Designing a nanobody against a lactococcal Ltp lipoprotein

Let's begin with a tyrosine. It sits in a loop of our target, an Ltp family lipoprotein from Lactococcus lactis subsp. cremoris, and our nanobody gathers both framework and CDR side chains around it. Every structure and binding effect here is computed, not measured.

The target sequence: MDGLTGNSLAQTKTAISYLYTGHMSKQGLYDQLTSEYGSQMTVDEANNAINRIDPLVNWNNLAILSAKSYRETGNLTGQALIDQLTSEYGSRFTPEQAQYGVLHIDDEVKSSAIWN

The starting nanobody: EVQLVESGGGLVQPGGSLRLSCAASGRTSSILSMAWFRQAPGQEREFVAGINLVEGITLYADSVRGRFTNSRDNSKNTLYLQMNSLRAEDTAVYYCAASKYAPNFGPVREEGFDYWGQGTLVTVSS

Backbone model:
């Protein structure tokens, strides 16, 4: 964020907003930013926005937050929850991130924990 | 099994409005996303609007953004499509679709939706 201006700042803010509102995986965030039904960024724009925040984001904690949402609102447990978290038609977390999210699903994790 | 029933289609003048409804029944607790698609004569079916029912994120095709609004009634598992400022090119059969997955909004593709309604016809004509 610091030192960014214009389109780069707006694009990075958009990416951050999706992490808070959608608890997205890295691949899911890329999909949302480049989608013609979403943010319509070019490949380079989306990659640049993600690269700026990637080292600062705790993707495992996003997997926890996402798992909590799908259990609480989606009524998913067990393998169905893992399938939602990993499916190309779903959240697209890595299998390791999904396993981490489910293993720690009862941990107290605040929204601010999406950052390292 | 999930059944989807669309309603609210009809004939409307350009510039007019319609509200489509999609009522979901059956094993609806397994539904994590819903969407509207449409198919005009001689065209491929295309995505119109969608919603992730868990995270609440909505998507719109560029051709309808700002004119159409998705919403839902949580108590009835009903998805609505409010269509304003209708144009002749909005003429199509509108289909409701539902998925056991909630997509993270990359390419929205028909193959990701498990259940489909029969469609409701919207005709925009003077």
């Amino acid at each position: 964020m610091d030192g960014l201006t214009g389109n780069s700042l707006a694009q990075t803010k958009t990416a951050i907003s999706y992490l808070y509102t959608g608890h997205m995986s890295k691949q899911g965030l890329y999909d949302q930013l480049t989608s013609e039904y979403g943010s319509q960024m070019t490949v380079d724009e989306a990659n640049n926005a993600i690269n700026r925040i990637d080292p600062l984001v705790n993707w495992n904690n996003l997997a926890i937050l996402s798992a909590k949402s799908y259990r609480e609102t989606g009524n998913l447990t067990g393998q169905a929850l893992i399938d939602q978290l990993t499916s190309e038609y779903g959240s697209r977390f890595t299998p390791e991130q999904a396993q981490y999210g489910v293993l720690h699903i009862d941990d107290e994790v605040k929204s601010s924990a999406i950052w390292n | 099994e999930v059944q989807l029933v669309e309603s609210g289609g009809g004939l409307v003048q350009p510039g007019g409005s319609l509200r489509l409804s999609c009522a979901a029944s059956g094993r609806t607790s397994s539904i994590l996303s819903m969407a509207w698609f449409r198919q005009a004569p001689g065209q491929e079916r295309e995505f119109v609007a969608g919603i992730n029912l868990v995270e609440g994120i909505t998507l719109y095709a560029d051709s309808v953004r700002g004119r159409f609004t998705n919403s839902r009634d949580n108590s009835k598992n009903t998805l609505y499509l409010q269509m304003n400022s209708l144009r002749a090119e909005d003429t199509a059969v509108y289909y409701c679709a539902a998925s056991k997955y909630a997509p993270n909004f990359g390419p929205v593709r028909e193959e990701g939706f498990d259940y489909w309604g029969q469609g409701t016809l919207v005709t925009v004509s003077s």

Numbering runs sequentially along each chain, with no antibody scheme. Our tyrosine is the target's Tyr37, met by the binder's Phe47, Leu59, Ala61 and Val108. Elsewhere, CDR2 lies against the target's Gly22, His23, Ser69 and Tyr70, while CDR3 covers its Gln84 and Tyr89. We build each candidate from the best design so far, the incumbent, and compare the two.

We start with E55F in CDR2, where the binder's glutamate rests on the target's Gly22 and hydrogen-bonds to His23. The candidate ranks higher and becomes the incumbent. Phe55 lies against both residues and reaches Ser69 and Tyr70, although some CDR3 contacts drop away. Perhaps this patch prefers a flat, neutral group to a charged one.

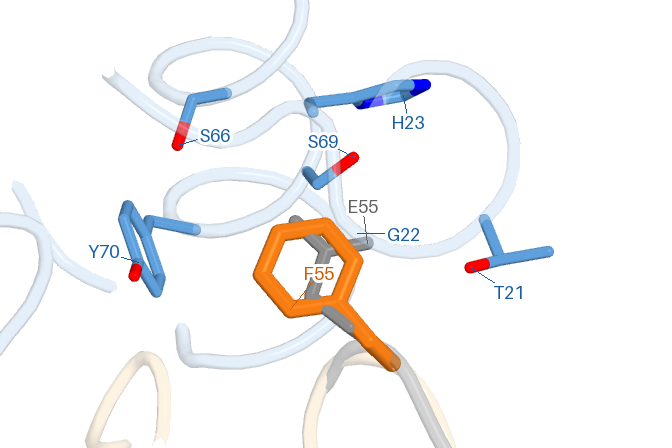
E55F near Gly22, His23, Ser69 and Tyr70, with the old side chain gray, the new one orange and target residues blue. Only one of the repeated predictions is pictured each time, with dashes for its possible hydrogen bonds; the text counts only contacts that most of the models share.

Next, I57V shortens a CDR2 side chain that only brushes the target's Thr21, Gly22 and Met24. Predicted binding is reduced, so Ile57 stays. Valine makes no lasting contact, which suggests that even the light touch of the longer side chain is useful.

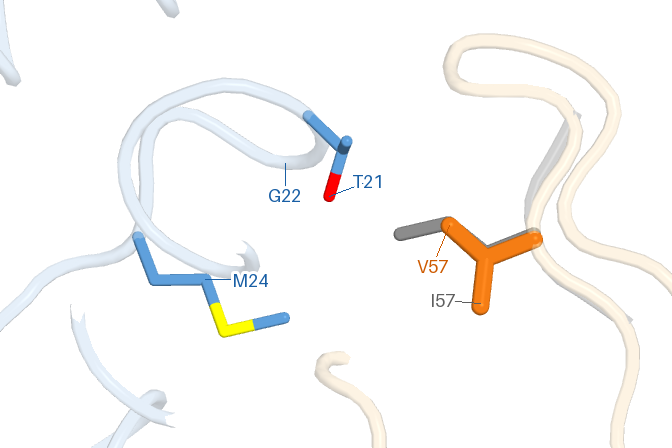
I57V beside the target's Thr21, Gly22 and Met24.

Over in CDR3, F105M replaces a ring that grazes the target's Gln32 and Ser35. Predicted binding is essentially unchanged, and we keep the incumbent. Met105 hydrogen-bonds to Ser35 through its backbone, and the binder's Asn104 gains a bond to the backbone of the target's Ser91. The ring seems dispensable.

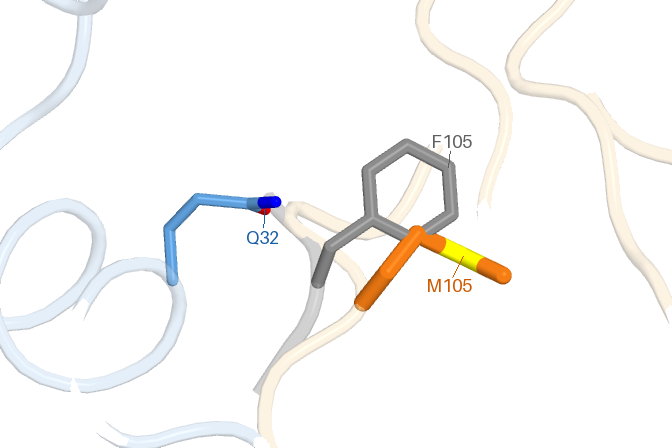
F105M beside the target's Gln32.

Now take Y101F, which removes the hydroxyl from a CDR3 tyrosine lying against the target's Ser87 and Tyr89. This is a better predicted binder, and we carry it forward. Phe101 keeps those partners and also touches Asp83 and Gln84, while the binder's Ala102 regains contact with the target's Tyr70. Without its hydroxyl, the ring may settle more snugly.

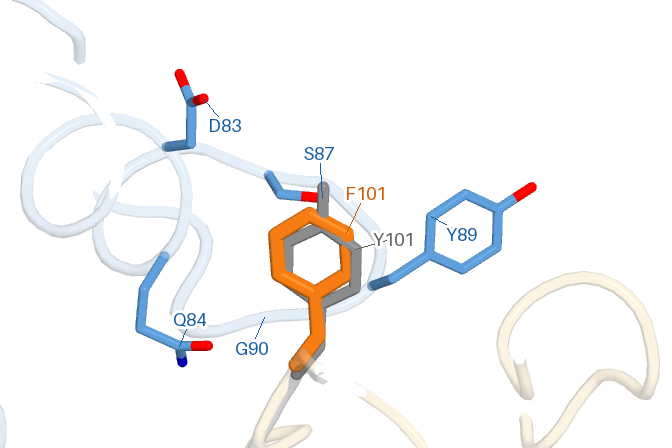
Y101F among the target's Asp83, Gln84, Ser87 and Tyr89.

At the same position, F101S trades the ring spanning the target's Asp83, Gln84, Ser87 and Tyr89 for a small polar group. The candidate ranks lower, and Phe101 remains. Serine only skims Gln84 and Tyr89, and the binder's Leu32, Val54 and Ala102 lose some packing too. It is probably too small to cover this surface.

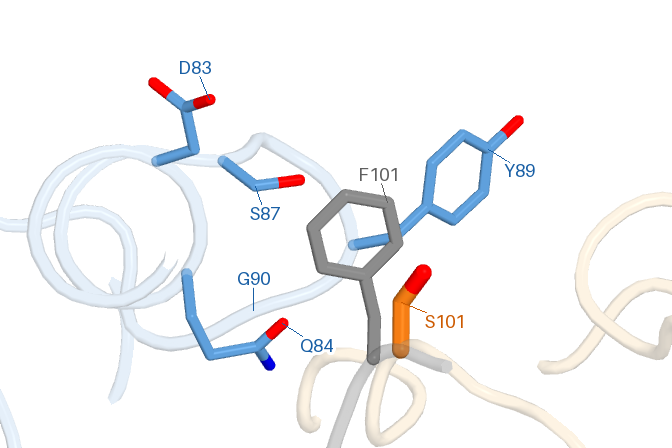
F101S among the target's Asp83, Gln84, Ser87 and Tyr89.

Back in CDR2, F55V puts a short, branched side chain where phenylalanine meets the target's Gly22, His23, Ser69 and Tyr70. We expect a much weaker binder and set it aside. Valine retains only Gly22. Its shape may suit the patch poorly, though lost contacts need not be the whole explanation.

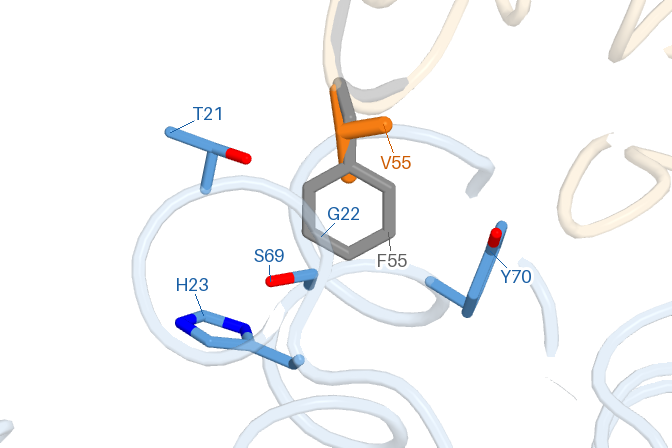
F55V near the target's Gly22, His23, Ser69 and Tyr70.

Consider A102G+P103L+F105A, all in CDR3. Ala102 touches the target's Tyr70 and bonds through its backbone to Gln84. Pro103 brushes the target's Tyr89 and Gly90. Phe105, in the incumbent, lies on the target's Met24 and Gln32, with a backbone hydrogen bond to Ser35. Predicted binding is improved, and all three substitutions stay.

Both backbone bonds survive, Ala105 still meets Gln32, and Leu103 has no stable partner. The binder's Arg65 gains hydrogen bonds to the target backbone at Tyr37 and Gly38, as Asn104 does at Gly90. The loop may seat better with less bulk at 102 and 105, but we cannot credit any single substitution.

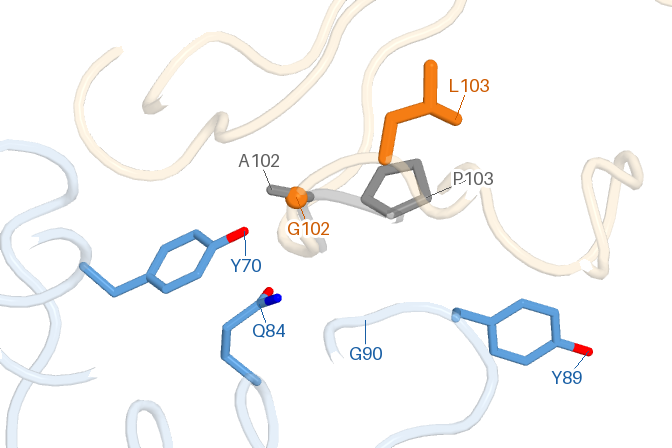
A102G and P103L near the target's Tyr70, Gln84, Tyr89 and Gly90.

The candidate F55Y+N104Y+A105Y introduces three tyrosines. Phe55 occupies its patch by the target's His23 and Tyr70, Asn104 bonds to the target backbone at Glu88 and Gly90, and Ala105 meets Gln32 and Ser35. It ranks far lower, leaving the incumbent in place.

Tyr55 hydrogen-bonds to the target's His23 and Ser69, Tyr104 shifts to Gly22 and Met24, and Tyr105 spreads over a surface including Gly28 and Asp31. Meanwhile, the original bonds at 104 disappear, as do those Arg65 had gained. The added bulk plausibly rearranges CDR3, though the substitutions cannot be separated here. Notice that new contacts alone don't guarantee a better prediction.

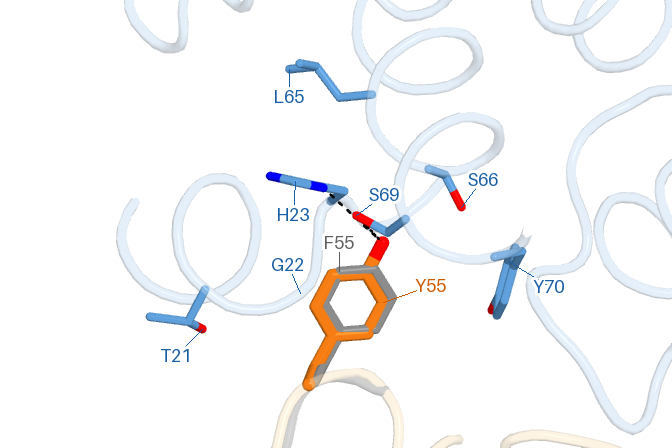
F55Y near the target's Gly22, His23, Ser69 and Tyr70.

S99G removes a CDR3 side chain with no persistent target contact. The candidate ranks about level, so Ser99 is retained. Glycine has no partner either, and a new contact between the binder's Ile57 and the target's Tyr18 brings no evident advantage.

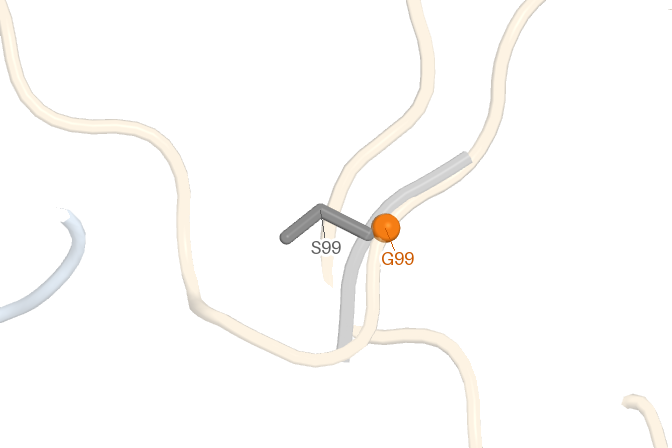
S99G, with no target residue close enough to draw.

With L53Q, we make a polar substitution at a CDR2 leucine that just reaches the target's Thr73. Predicted binding is about the same, and the incumbent stands. Glutamine touches Thr73 just as lightly, so this position probably contributes little.

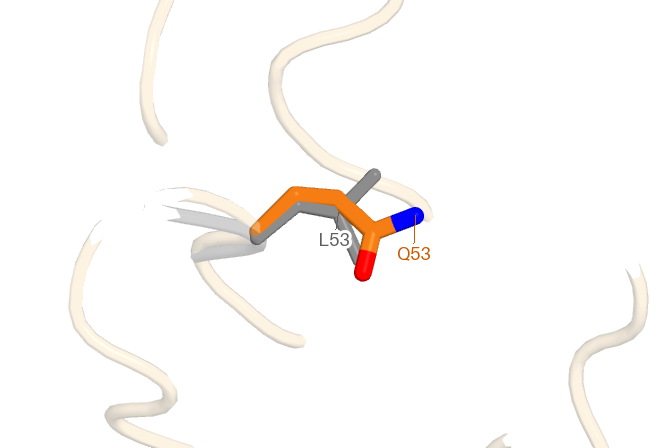
L53Q, with no target residue near enough to show.

Now for L59V+G102K. In CDR2, Leu59 leans on the target's Tyr37, while in CDR3 the backbone of Gly102 bonds to the target's Gln84. This is a far poorer predicted binder, and we keep neither substitution. Val59 still meets Tyr37, but Lys102 loses the Gln84 bond and merely grazes Tyr89. The hydrogen bond from the binder's Asn52 to the target's Tyr70 also goes. A long, charged side chain in a tight space is the likelier cause, although valine may share the blame.

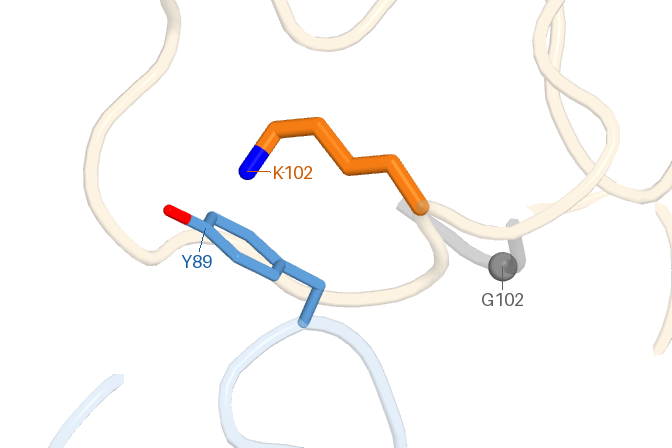
G102K near the target's Tyr89, with the old binder laid onto the new pose.

Here is F55Y alone, adding a hydroxyl to the ring that covers the target's Gly22, His23, Ser69 and Tyr70. It ranks alongside the incumbent, which keeps Phe55. Tyrosine preserves that packing and hydrogen-bonds to His23 and Ser69, perhaps just repaying the cost of taking its hydroxyl out of water. This points toward the CDR3 substitutions as the trouble in the three-tyrosine candidate.

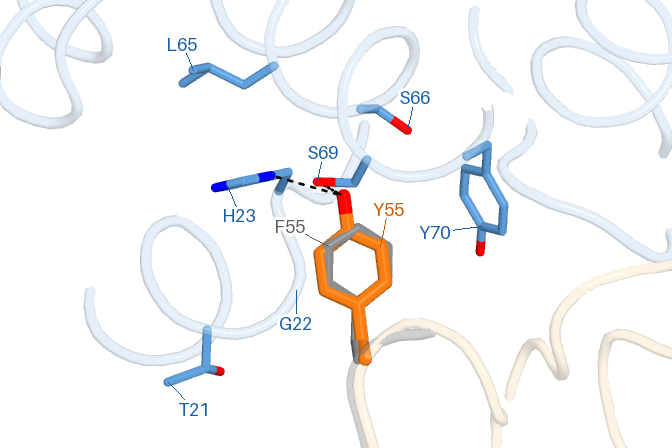
F55Y beside the target's Gly22, His23, Ser69 and Tyr70.

P107S+E110D alters two CDR3 residues, neither in regular contact with the target. We expect a stronger binder, and it becomes the incumbent. Ser107 now rests against the target's Tyr89, while Asp110 remains without a partner. Elsewhere, the binder's Leu32 reaches Gln84, its Ile57 reaches Tyr18, and its Asn104 hydrogen-bonds to Asp31. Replacing proline may let the loop adjust, but the result belongs to the pair.

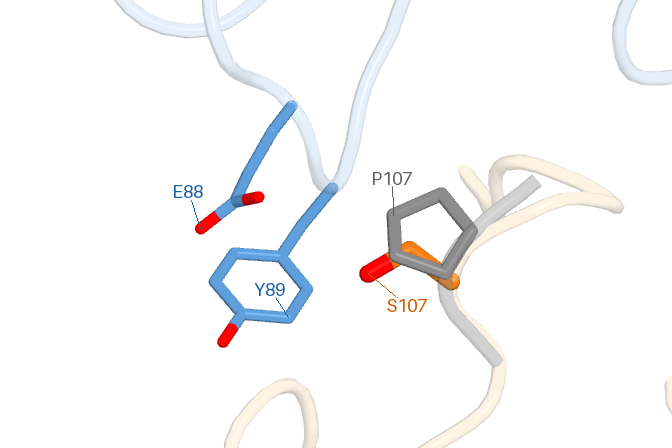
P107S beside the target's Glu88 and Tyr89.

F55N puts a small amide in place of the CDR2 ring lying on the target's Gly22, His23, Ser69 and Tyr70. Predicted binding is effectively unchanged, and Phe55 stays. Asparagine touches only Gly22, just as valine did, so the contacts don't explain their different outcomes. The flat amide may fit better, or the intervening CDR3 substitutions may make the ring less necessary.

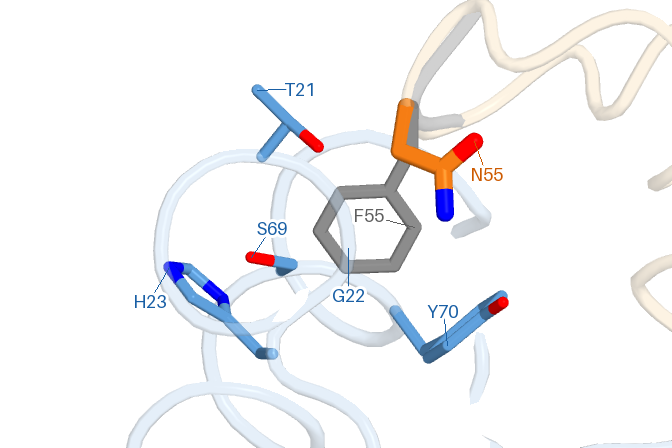
F55N near the target's Gly22, His23, Ser69 and Tyr70.

In F101I+S107P+D110E, we restore the earlier residues at 107 and 110 and replace the ring covering the target's Asp83, Gln84, Ser87 and Tyr89. Ser107 also touches Tyr89, while Asp110 has no regular partner. The candidate ranks lower and is dropped. Ile101 keeps only Tyr89, which Pro107 also meets, and the binder's Leu32 loses Gln84. Reduced coverage at 101 may matter, but undoing the favorable pair could suffice.

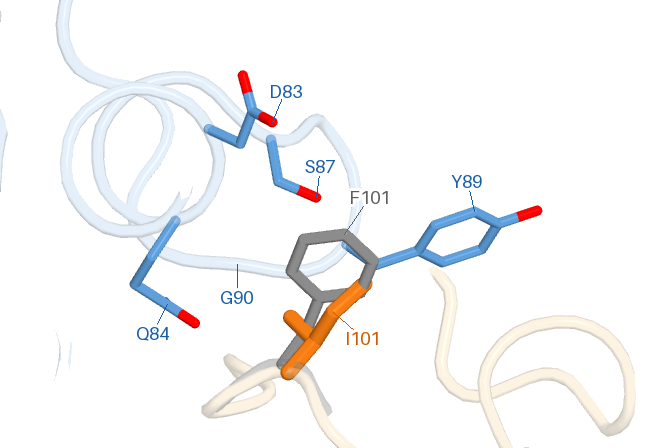
F101I among the target's Asp83, Gln84, Ser87 and Tyr89.

F55L offers an aliphatic side chain where the CDR2 ring meets the target's Gly22, His23, Ser69 and Tyr70. Predicted binding is reduced, so we keep phenylalanine. Leucine holds Gly22 and Tyr70 but misses His23 and Ser69, and the binder's Leu32, Ile57 and Arg65 lose contacts too. Hydrophobicity alone appears insufficient here.

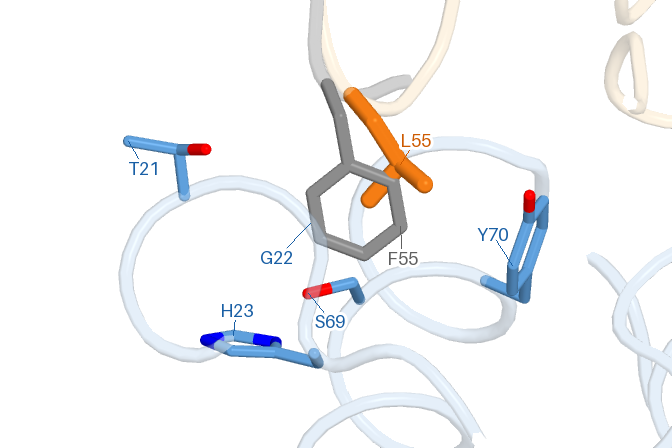
F55L near the target's Gly22, His23, Ser69 and Tyr70.

Our best design therefore carries E55F+Y101F+A102G+P103L+F105A+P107S+E110D. It ranks far higher than the starting nanobody, and its interface is predicted with confidence.

Its sequence: EVQLVESGGGLVQPGGSLRLSCAASGRTSSILSMAWFRQAPGQEREFVAGINLVFGITLYADSVRGRFTNSRDNSKNTLYLQMNSLRAEDTAVYYCAASKFGLNAGSVRDEGFDYWGQGTLVTVSS

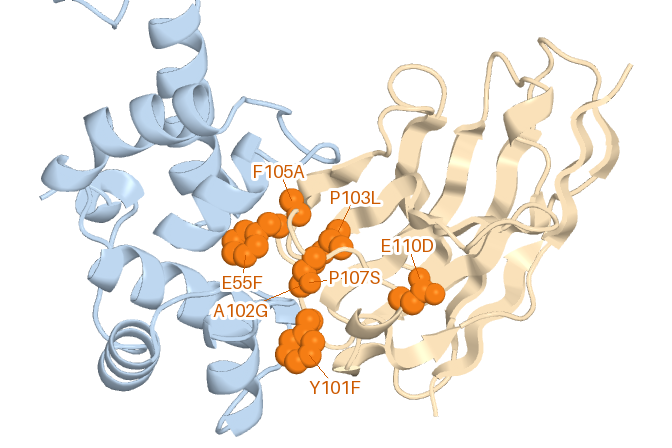
The final complex, with the target pale blue, the binder pale orange and side chains that differ from the start as orange spheres.

So what does this target want? The predictions favor keeping its Tyr37 surrounded by the binder's hydrophobic Phe47, Leu59, Ala61 and Val108, with Arg65 bonding to the nearby target backbone. Its Tyr70 is met by the binder's Leu32, Asn52 and Val54. That much rests on modelled contacts, since none of these positions was varied alone.

At binder position 55, the predictions favor phenylalanine or tyrosine against the His23 and Ser69 patch, with asparagine tolerated in the final background. They prefer isoleucine to valine at 57, and phenylalanine to tyrosine or serine at 101, facing the target's Gln84 and Tyr89. In the rest of CDR3, they favor small residues at 102 and 105 together with Leu103, preserving backbone bonds to the target's Gln84 and Ser35, along with a hydrogen-bonding Asn104 and the pairing of Ser107 with Asp110. They argue against glutamate, valine or leucine at 55 and, on the less certain evidence of combined substitutions, against lysine at 102 or paired tyrosines at 104 and 105.